Q: The target is the STAS/SEC14 domain-containing protein from Marinifaba aquimaris.

Target sequence: MTTHTLSFGTITLLQKDIAEVIVNDGVEMNLEMVETYHQFLLENMPESFSLLINKKNAYTYSFEAQLQLATLTQINSMAVLVYSNISAAATKNLATMPRAIPWKLEVFNDRKNAIKWLQKKQNYTN

Starting minibinder: DEEFDELERELRILERRLREGDRDAINFIKQLFYFIRYARRNPKNPRERRRQARRILRQIEEVREEIRKQ

The predicted pose of the binder on its target:
Amino acid sequence: MTTHTLSFGTITLLQKDIAEVIVNDGVEMNLEMVETYHQFLLENMPESFSLLINKKNAYTYSFEAQLQLATLTQINSMAVLVYSNISAAATKNLATMPRAIPWKLEVFNDRKNAIKWLQKKQNYTN
Amino acid sequence: DEEFDELERELRILERRLREGDRDAINFIKQLFYFIRYARRNPKNPRERRRQARRILRQIEEVREEIRKQ
């Protein structure tokens, strides 16, 4: 597995079309970081891919970043791995924000189940 | 507007009660403030505004319950 380090976190290629994203603790993602994140995904992932969003660290988004986050048509699905009820609620609230491209998202508390779900979703797309 | 004013007051009460170590809760409260700001800037018909307010209130109640547990 290959891990890429960005200024605000890491992206690990779990397989060619699934990547794990970990944002550093205490980060507030802004539009510039979202752009960097999206550019990295577009350059390193195939035309259809899925993401494991691992929320092991506490981080958040600026208002503008929340609206732009994960609005790439190339993102097939997102599994969000959470470690608390609060993080789960925050994730579900974030998912309700009006976006040009709605998220296909599911929240998990078990990493293996999250990865299995992503693999299933990616197979149906392929 | 008055519904959103009340929600913001509830959020400020929760924010003052939180210890620095509960960063997920602090971050969630910040997200809810951001959503209220978005709703004010993008007014909807009264029915939709009530739906938004009730959803935010449920999220506030969820934060309150988690604080009560620990």

All structures and binding changes here are computational predictions, not measurements.

What do the binder mutations D24N, Q59F and E62P do together?

A: Predicted affinity is lower. In the starting binder, D24 on helix 2 hydrogen-bonds to target S84 and rests against I86. On helix 3, Q59 grazes target A89 and N93, and E62 contacts A89. The mutant cannot be placed reliably. Proline may disrupt helix 3, but its effect is not isolated.

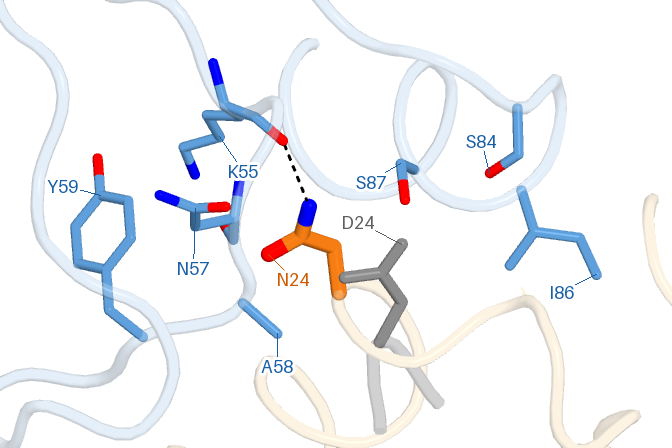
D24N near target S84 and I86, with the old side chain gray, the new one orange and target residues blue. Dashes in these pictures mark polar contacts in a single prediction; a bond that most other predictions lack is treated as absent in the text.

Q: What about D24G alone?

A: It is predicted to be harmful. Glycine removes the side chain that meets target S84 and I86 and may loosen helix 2, though no dependable binding geometry emerges to support either explanation.

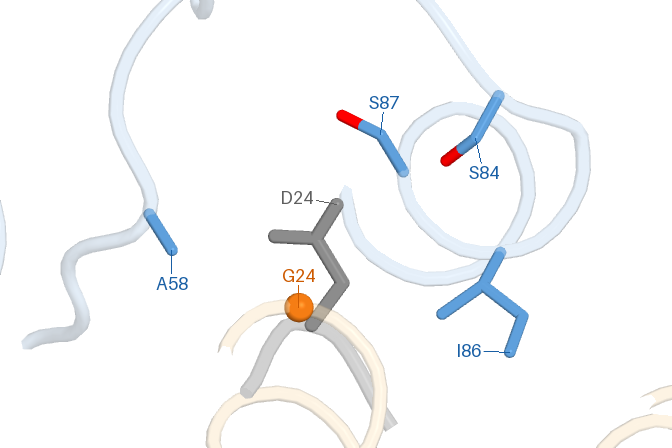
D24G beside target A58, S84, I86 and S87.

Q: And A25W with K30H, both on helix 2?

A: The predicted effect is negative. Binder A25 only brushes target I86, while K30 forms a salt bridge with target E28. The new contacts are uncertain, but a mostly neutral histidine would probably weaken that pairing, and tryptophan may be too bulky.

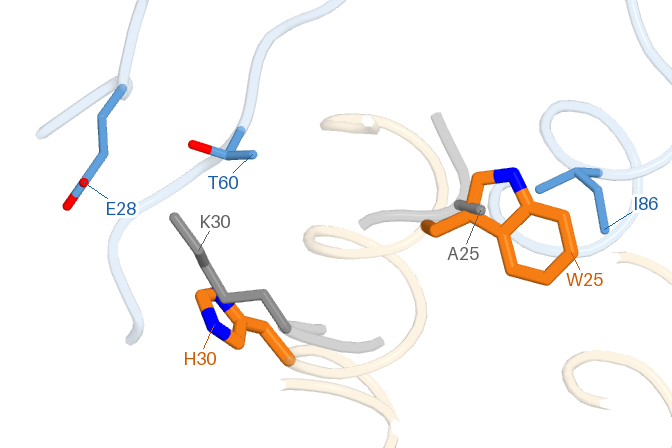
K30H and A25W with target E28, T60 and I86.

Q: How does A25G with Y38E fare?

A: This pair is predicted to be harmful. Binder Y38, on helix 2, lies against target F63 and P98, a nonpolar surface that plausibly suits a ring better than a charge. The mutant's placement is unresolved, and glycine could also contribute.

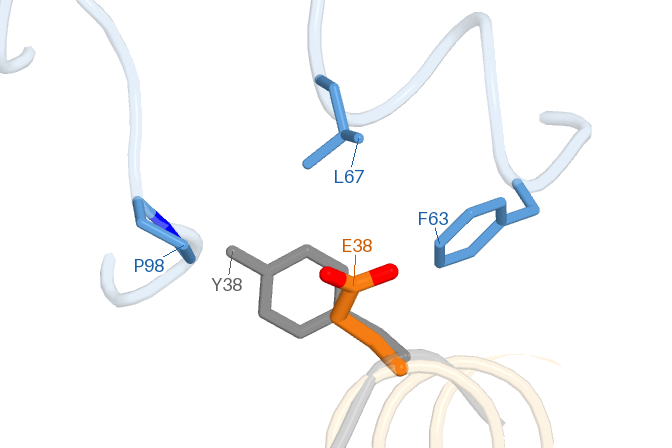
Y38E laid onto the earlier design's pose, near target F63, L67 and P98.

Q: What happens with D24S and E62D?

A: Predicted affinity is lower. Both side chains get shorter, which might cost position 24 its reach to target S84 and I86, and position 62 its reach to target A89. Without a trustworthy model of the complex, that stays a guess.

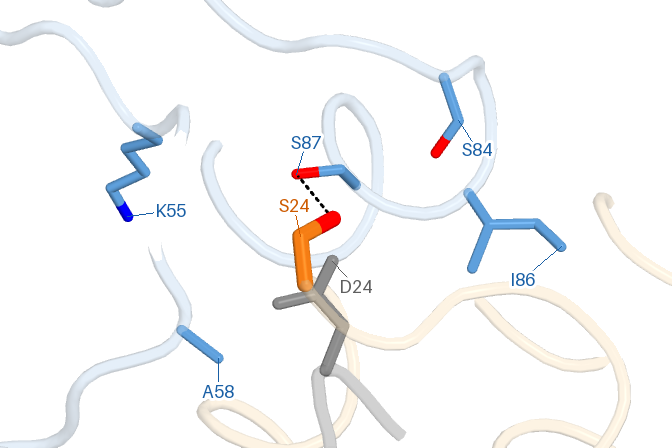
D24S near target A58, S84 and I86.

Q: And D24N, F28P and R55D?

A: The predicted effect is strongly negative. Binder F28 nestles among target I86, A89, A90 and N93, and R55 on helix 3 hydrogen-bonds to target T96. Proline removes the ring and probably distorts helix 2, while aspartate reverses the charge at 55. The new arrangement is unclear, and the causes cannot be separated.

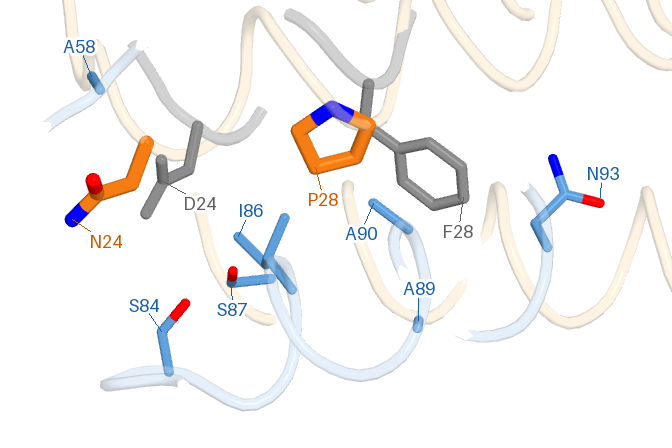
F28P and D24N with target S84, I86, A89, A90 and N93.

Q: What does E66H do on helix 3?

A: Predicted affinity is much higher, and this design replaces the starting one as the baseline. Binder E66 hydrogen-bonds to target N85 and touches both N85 and I86, whereas histidine keeps only the I86 contact. Binder D24 also loses its bond to target S84, and V63 its contact with target I86. These losses do not explain the gain, though removing a negative charge beside a nonpolar residue may help.

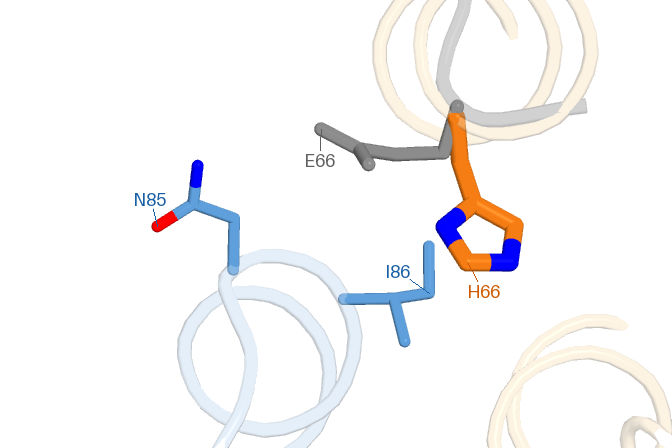
E66H beside target N85 and I86.

Q: What about adding E6R, D24N and F35N?

A: The combination is predicted to be helpful, so all three join the baseline. On helix 2, position 35 trades nonpolar contact with target M97 for an amide hydrogen bond to N93. Binder N24 settles against target A58, which D24 only skims. Position 6, on helix 1, makes no lasting contact before or after. Binder R37 now reaches target F63, and Y38 adds target L67 and M97. No single mutation can take the credit.

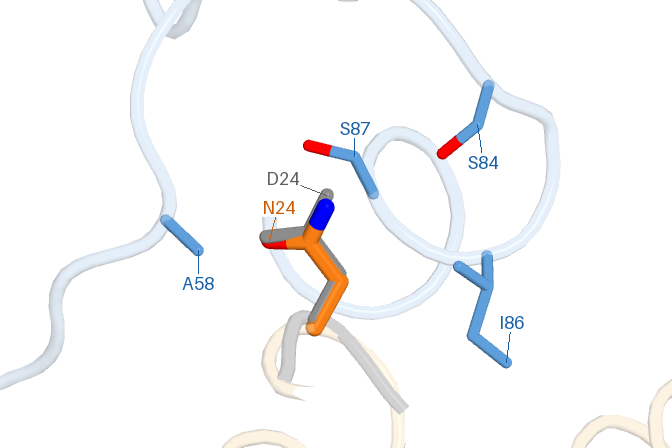
D24N with target A58, S84, I86 and S87.

Q: How does Q31M, in the middle of helix 2, turn out?

A: It is predicted to be very harmful. Binder Q31 hydrogen-bonds to target N93 and the backbone of L94. Methionine still touches both but makes neither bond, suggesting that the polar amide matters. The contacts just gained by binder R37 and Y38 also disappear.

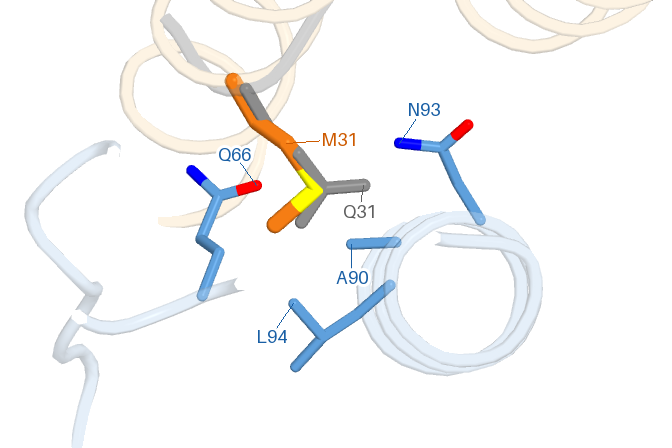
Q31M among target Q66, A90, N93 and L94.

Q: And Y38E by itself?

A: Predicted affinity is far lower. The tyrosine spans target F63, L67, M97 and P98, while glutamate retains only F63, which binder R37 no longer touches. The likely cost is replacing a broad aromatic surface with a charge on a hydrophobic patch.

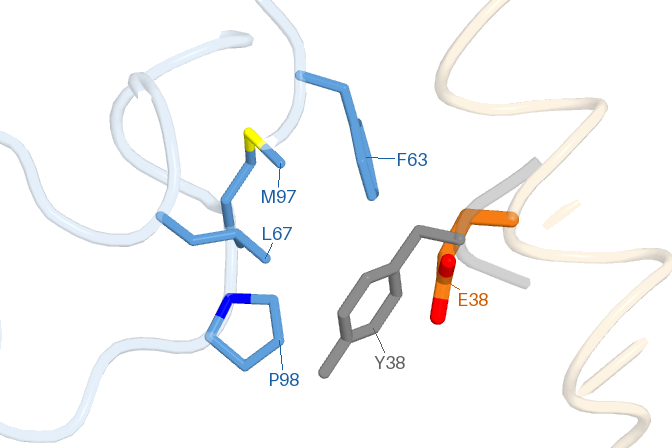
Y38E against target F63, L67, M97 and P98.

Q: What if Q31M comes with A39F?

A: The predicted effect is strongly negative. Position 39 on helix 2, previously without a stable contact, reaches target P98, and binder R55 gains a hydrogen bond to target N93. However, M31 keeps only contact with target L94, binder K30 loses its salt bridge, and binder N24 and R37 lose their contacts. The additions apparently cannot compensate.

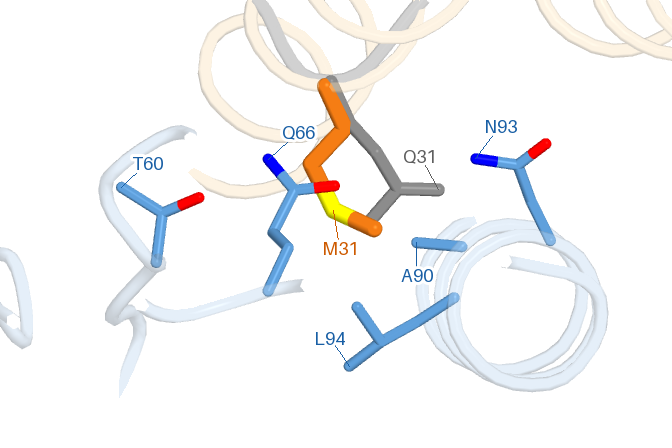
Q31M near target T60, N93 and L94.

Q: What does N27F do on helix 2?

A: It is predicted to be harmless, with affinity about unchanged, and is not kept. Asparagine touches target T60, while the larger ring also covers A58 and Y59, and binder R23 gains contact with target A58. More contact brings no clear benefit here.

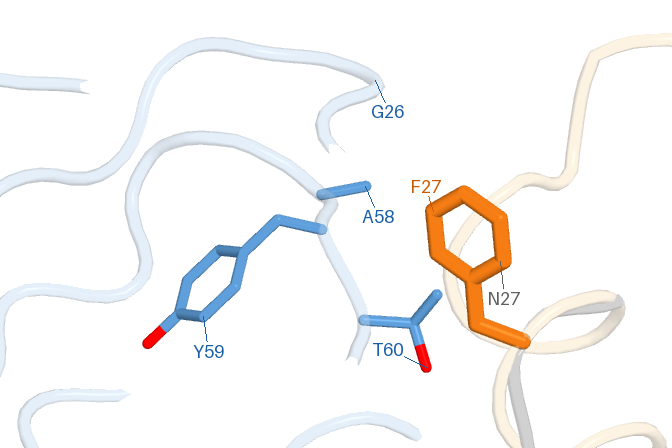
N27F beside target G26, A58, Y59 and T60.

Q: And R23K with Q31M?

A: Predicted affinity is much lower. Lysine, on helix 2, preserves the salt bridge to target D25 and adds contact with A58. Binder M31 sits against target A90, N93 and L94 without hydrogen bonds, and the binder loses its links to target E28 and L67, plus R37's contact with F63. Given its effect alone, Q31M is the likelier cause.

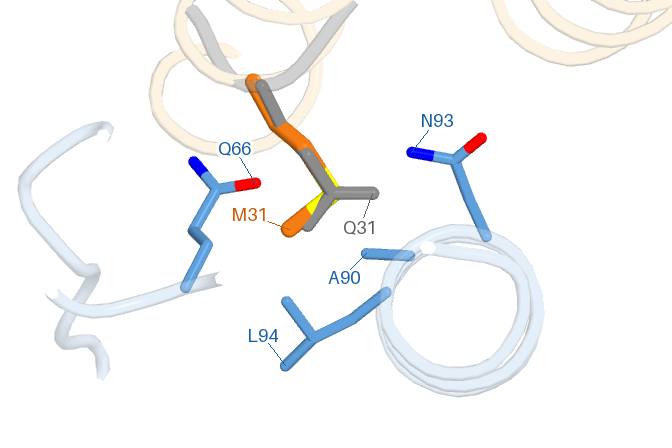
Q31M with target Q66, A90, N93 and L94.

Q: How about Y34Q with Y38E?

A: Together they are predicted to be harmful. Binder Y34, on helix 2, lies against target S62 and F63; glutamine keeps F63 and hydrogen-bonds to Q66. Binder E38 again holds only target F63, while Q31 loses target L94 and R37 loses F63. The drop is smaller than with Y38E alone, so the new bond may partly compensate.

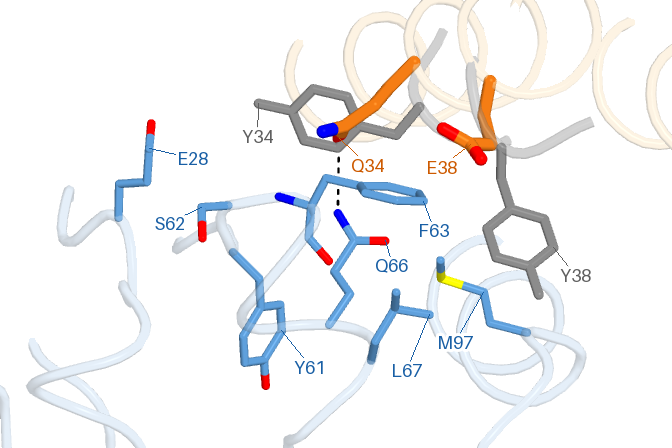
Y34Q and Y38E near target S62, F63, Q66 and L67.

Q: What about N27F with Q52E?

A: The predicted effect is positive, and both enter the baseline. Binder F27 again extends from target T60 to A58 and Y59, and R23 gains target A58, while Q31 stops leaning on target N93. Since N27F alone is neutral, Q52E seems to matter, by itself or in combination. Yet position 52, on helix 3, has no persistent target contact in either form, so the contacts leave the gain unexplained.

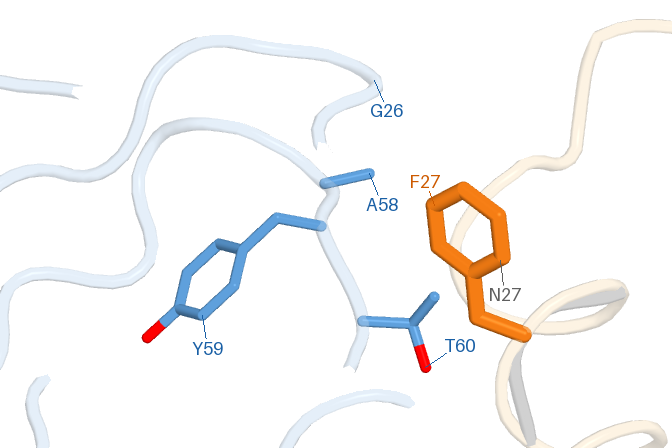
N27F with target G26, A58, Y59 and T60.

Q: What follows from Y38E, R55K and E65A?

A: Predicted affinity is far lower. Binder position 38 gives up target L67, M97 and P98, and R37 loses target F63. In this baseline, R55 hydrogen-bonds to target N93 and T96; lysine keeps only T96, although binder Q31 regains contact with N93. Position 65 on helix 3 has no regular target partner either way. Y38E probably accounts for much of the loss.

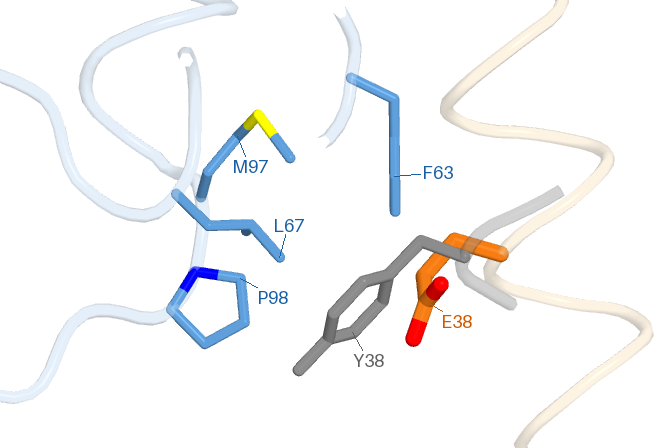
Y38E beside target F63, L67, M97 and P98.

Q: And R23K with Q31M on this baseline?

A: The pair is predicted to be very harmful. Binder Q31 now hydrogen-bonds to target T60 and the backbone of Y61, whereas methionine rests against N93 and L94. Binder K23 keeps target D25 and A58 but loses G26; R37 loses target F63, and Y38 loses target M97. Glutamine's partners differ between baselines, but its hydrogen bonding appears important in both.

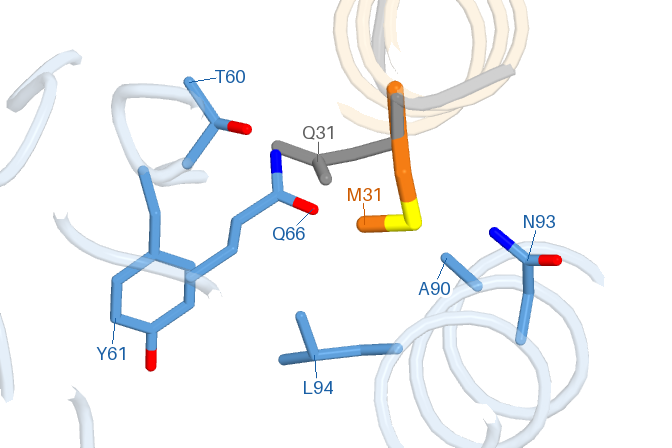
Q31M among target T60, Y61, N93 and L94.

Q: What about Q31M, Y38E and R41K?

A: The predicted effect is strongly negative. Binder position 31 exchanges its hydrogen bonds for contact with target A90 and L94, and E38 retains only target F63. Position 41 on helix 2 loses a faint touch on F63, and binder R37 also loses that partner. Q31M and Y38E are each predicted to be harmful alone, so little can be inferred about R41K.

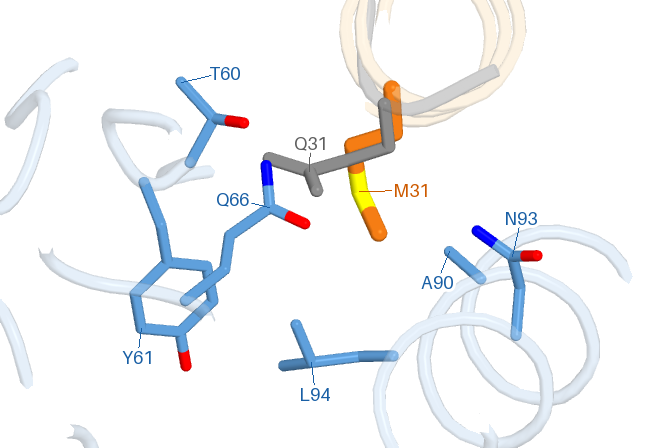
Q31M near target T60, Y61, A90 and L94.

Q: Which design is best overall?

A: The one carrying E6R, D24N, N27F, F35N, Q52E and E66H. Its predicted affinity is much higher than the starting binder's, and its interface is modelled with confidence.

Final sequence: DEEFDRLERELRILERRLREGDRNAIFFIKQLFYNIRYARRNPKNPRERRREARRILRQIEEVREHIRKQ

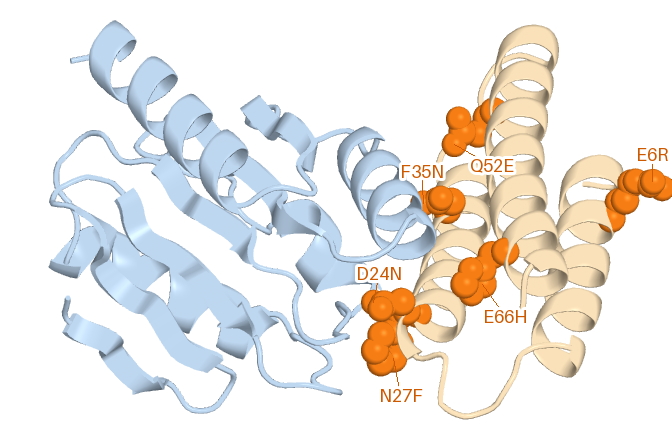
The final complex, with the target pale blue, the binder pale orange and side chains that differ from the start as orange spheres.

Q: What does this target want from a binder?

A: The predictions favor an interface carried by helix 2. The clearest preferences are a hydrogen-bonding glutamine at binder position 31 and a tyrosine at 38, covering target F63, L67, M97 and P98. Other binder rings add packing: F28 against target I86, A89, A90 and N93, Y34 against target S62 and F63, and F27, neutral alone, against target A58 to T60. Positive side chains at 23 and 30 pair with target D25 and E28, and asparagines at 24 and 35 meet target A58 and N93, though these choices are never isolated.

On helix 3, the predictions strongly favor histidine over glutamate at 66, beside target I86, while binder R55 supplies hydrogen bonds to target N93 and T96. They disfavor methionine at 31, glutamate at 38 and glycine at 24, and, less certainly, prolines within the contacting helices.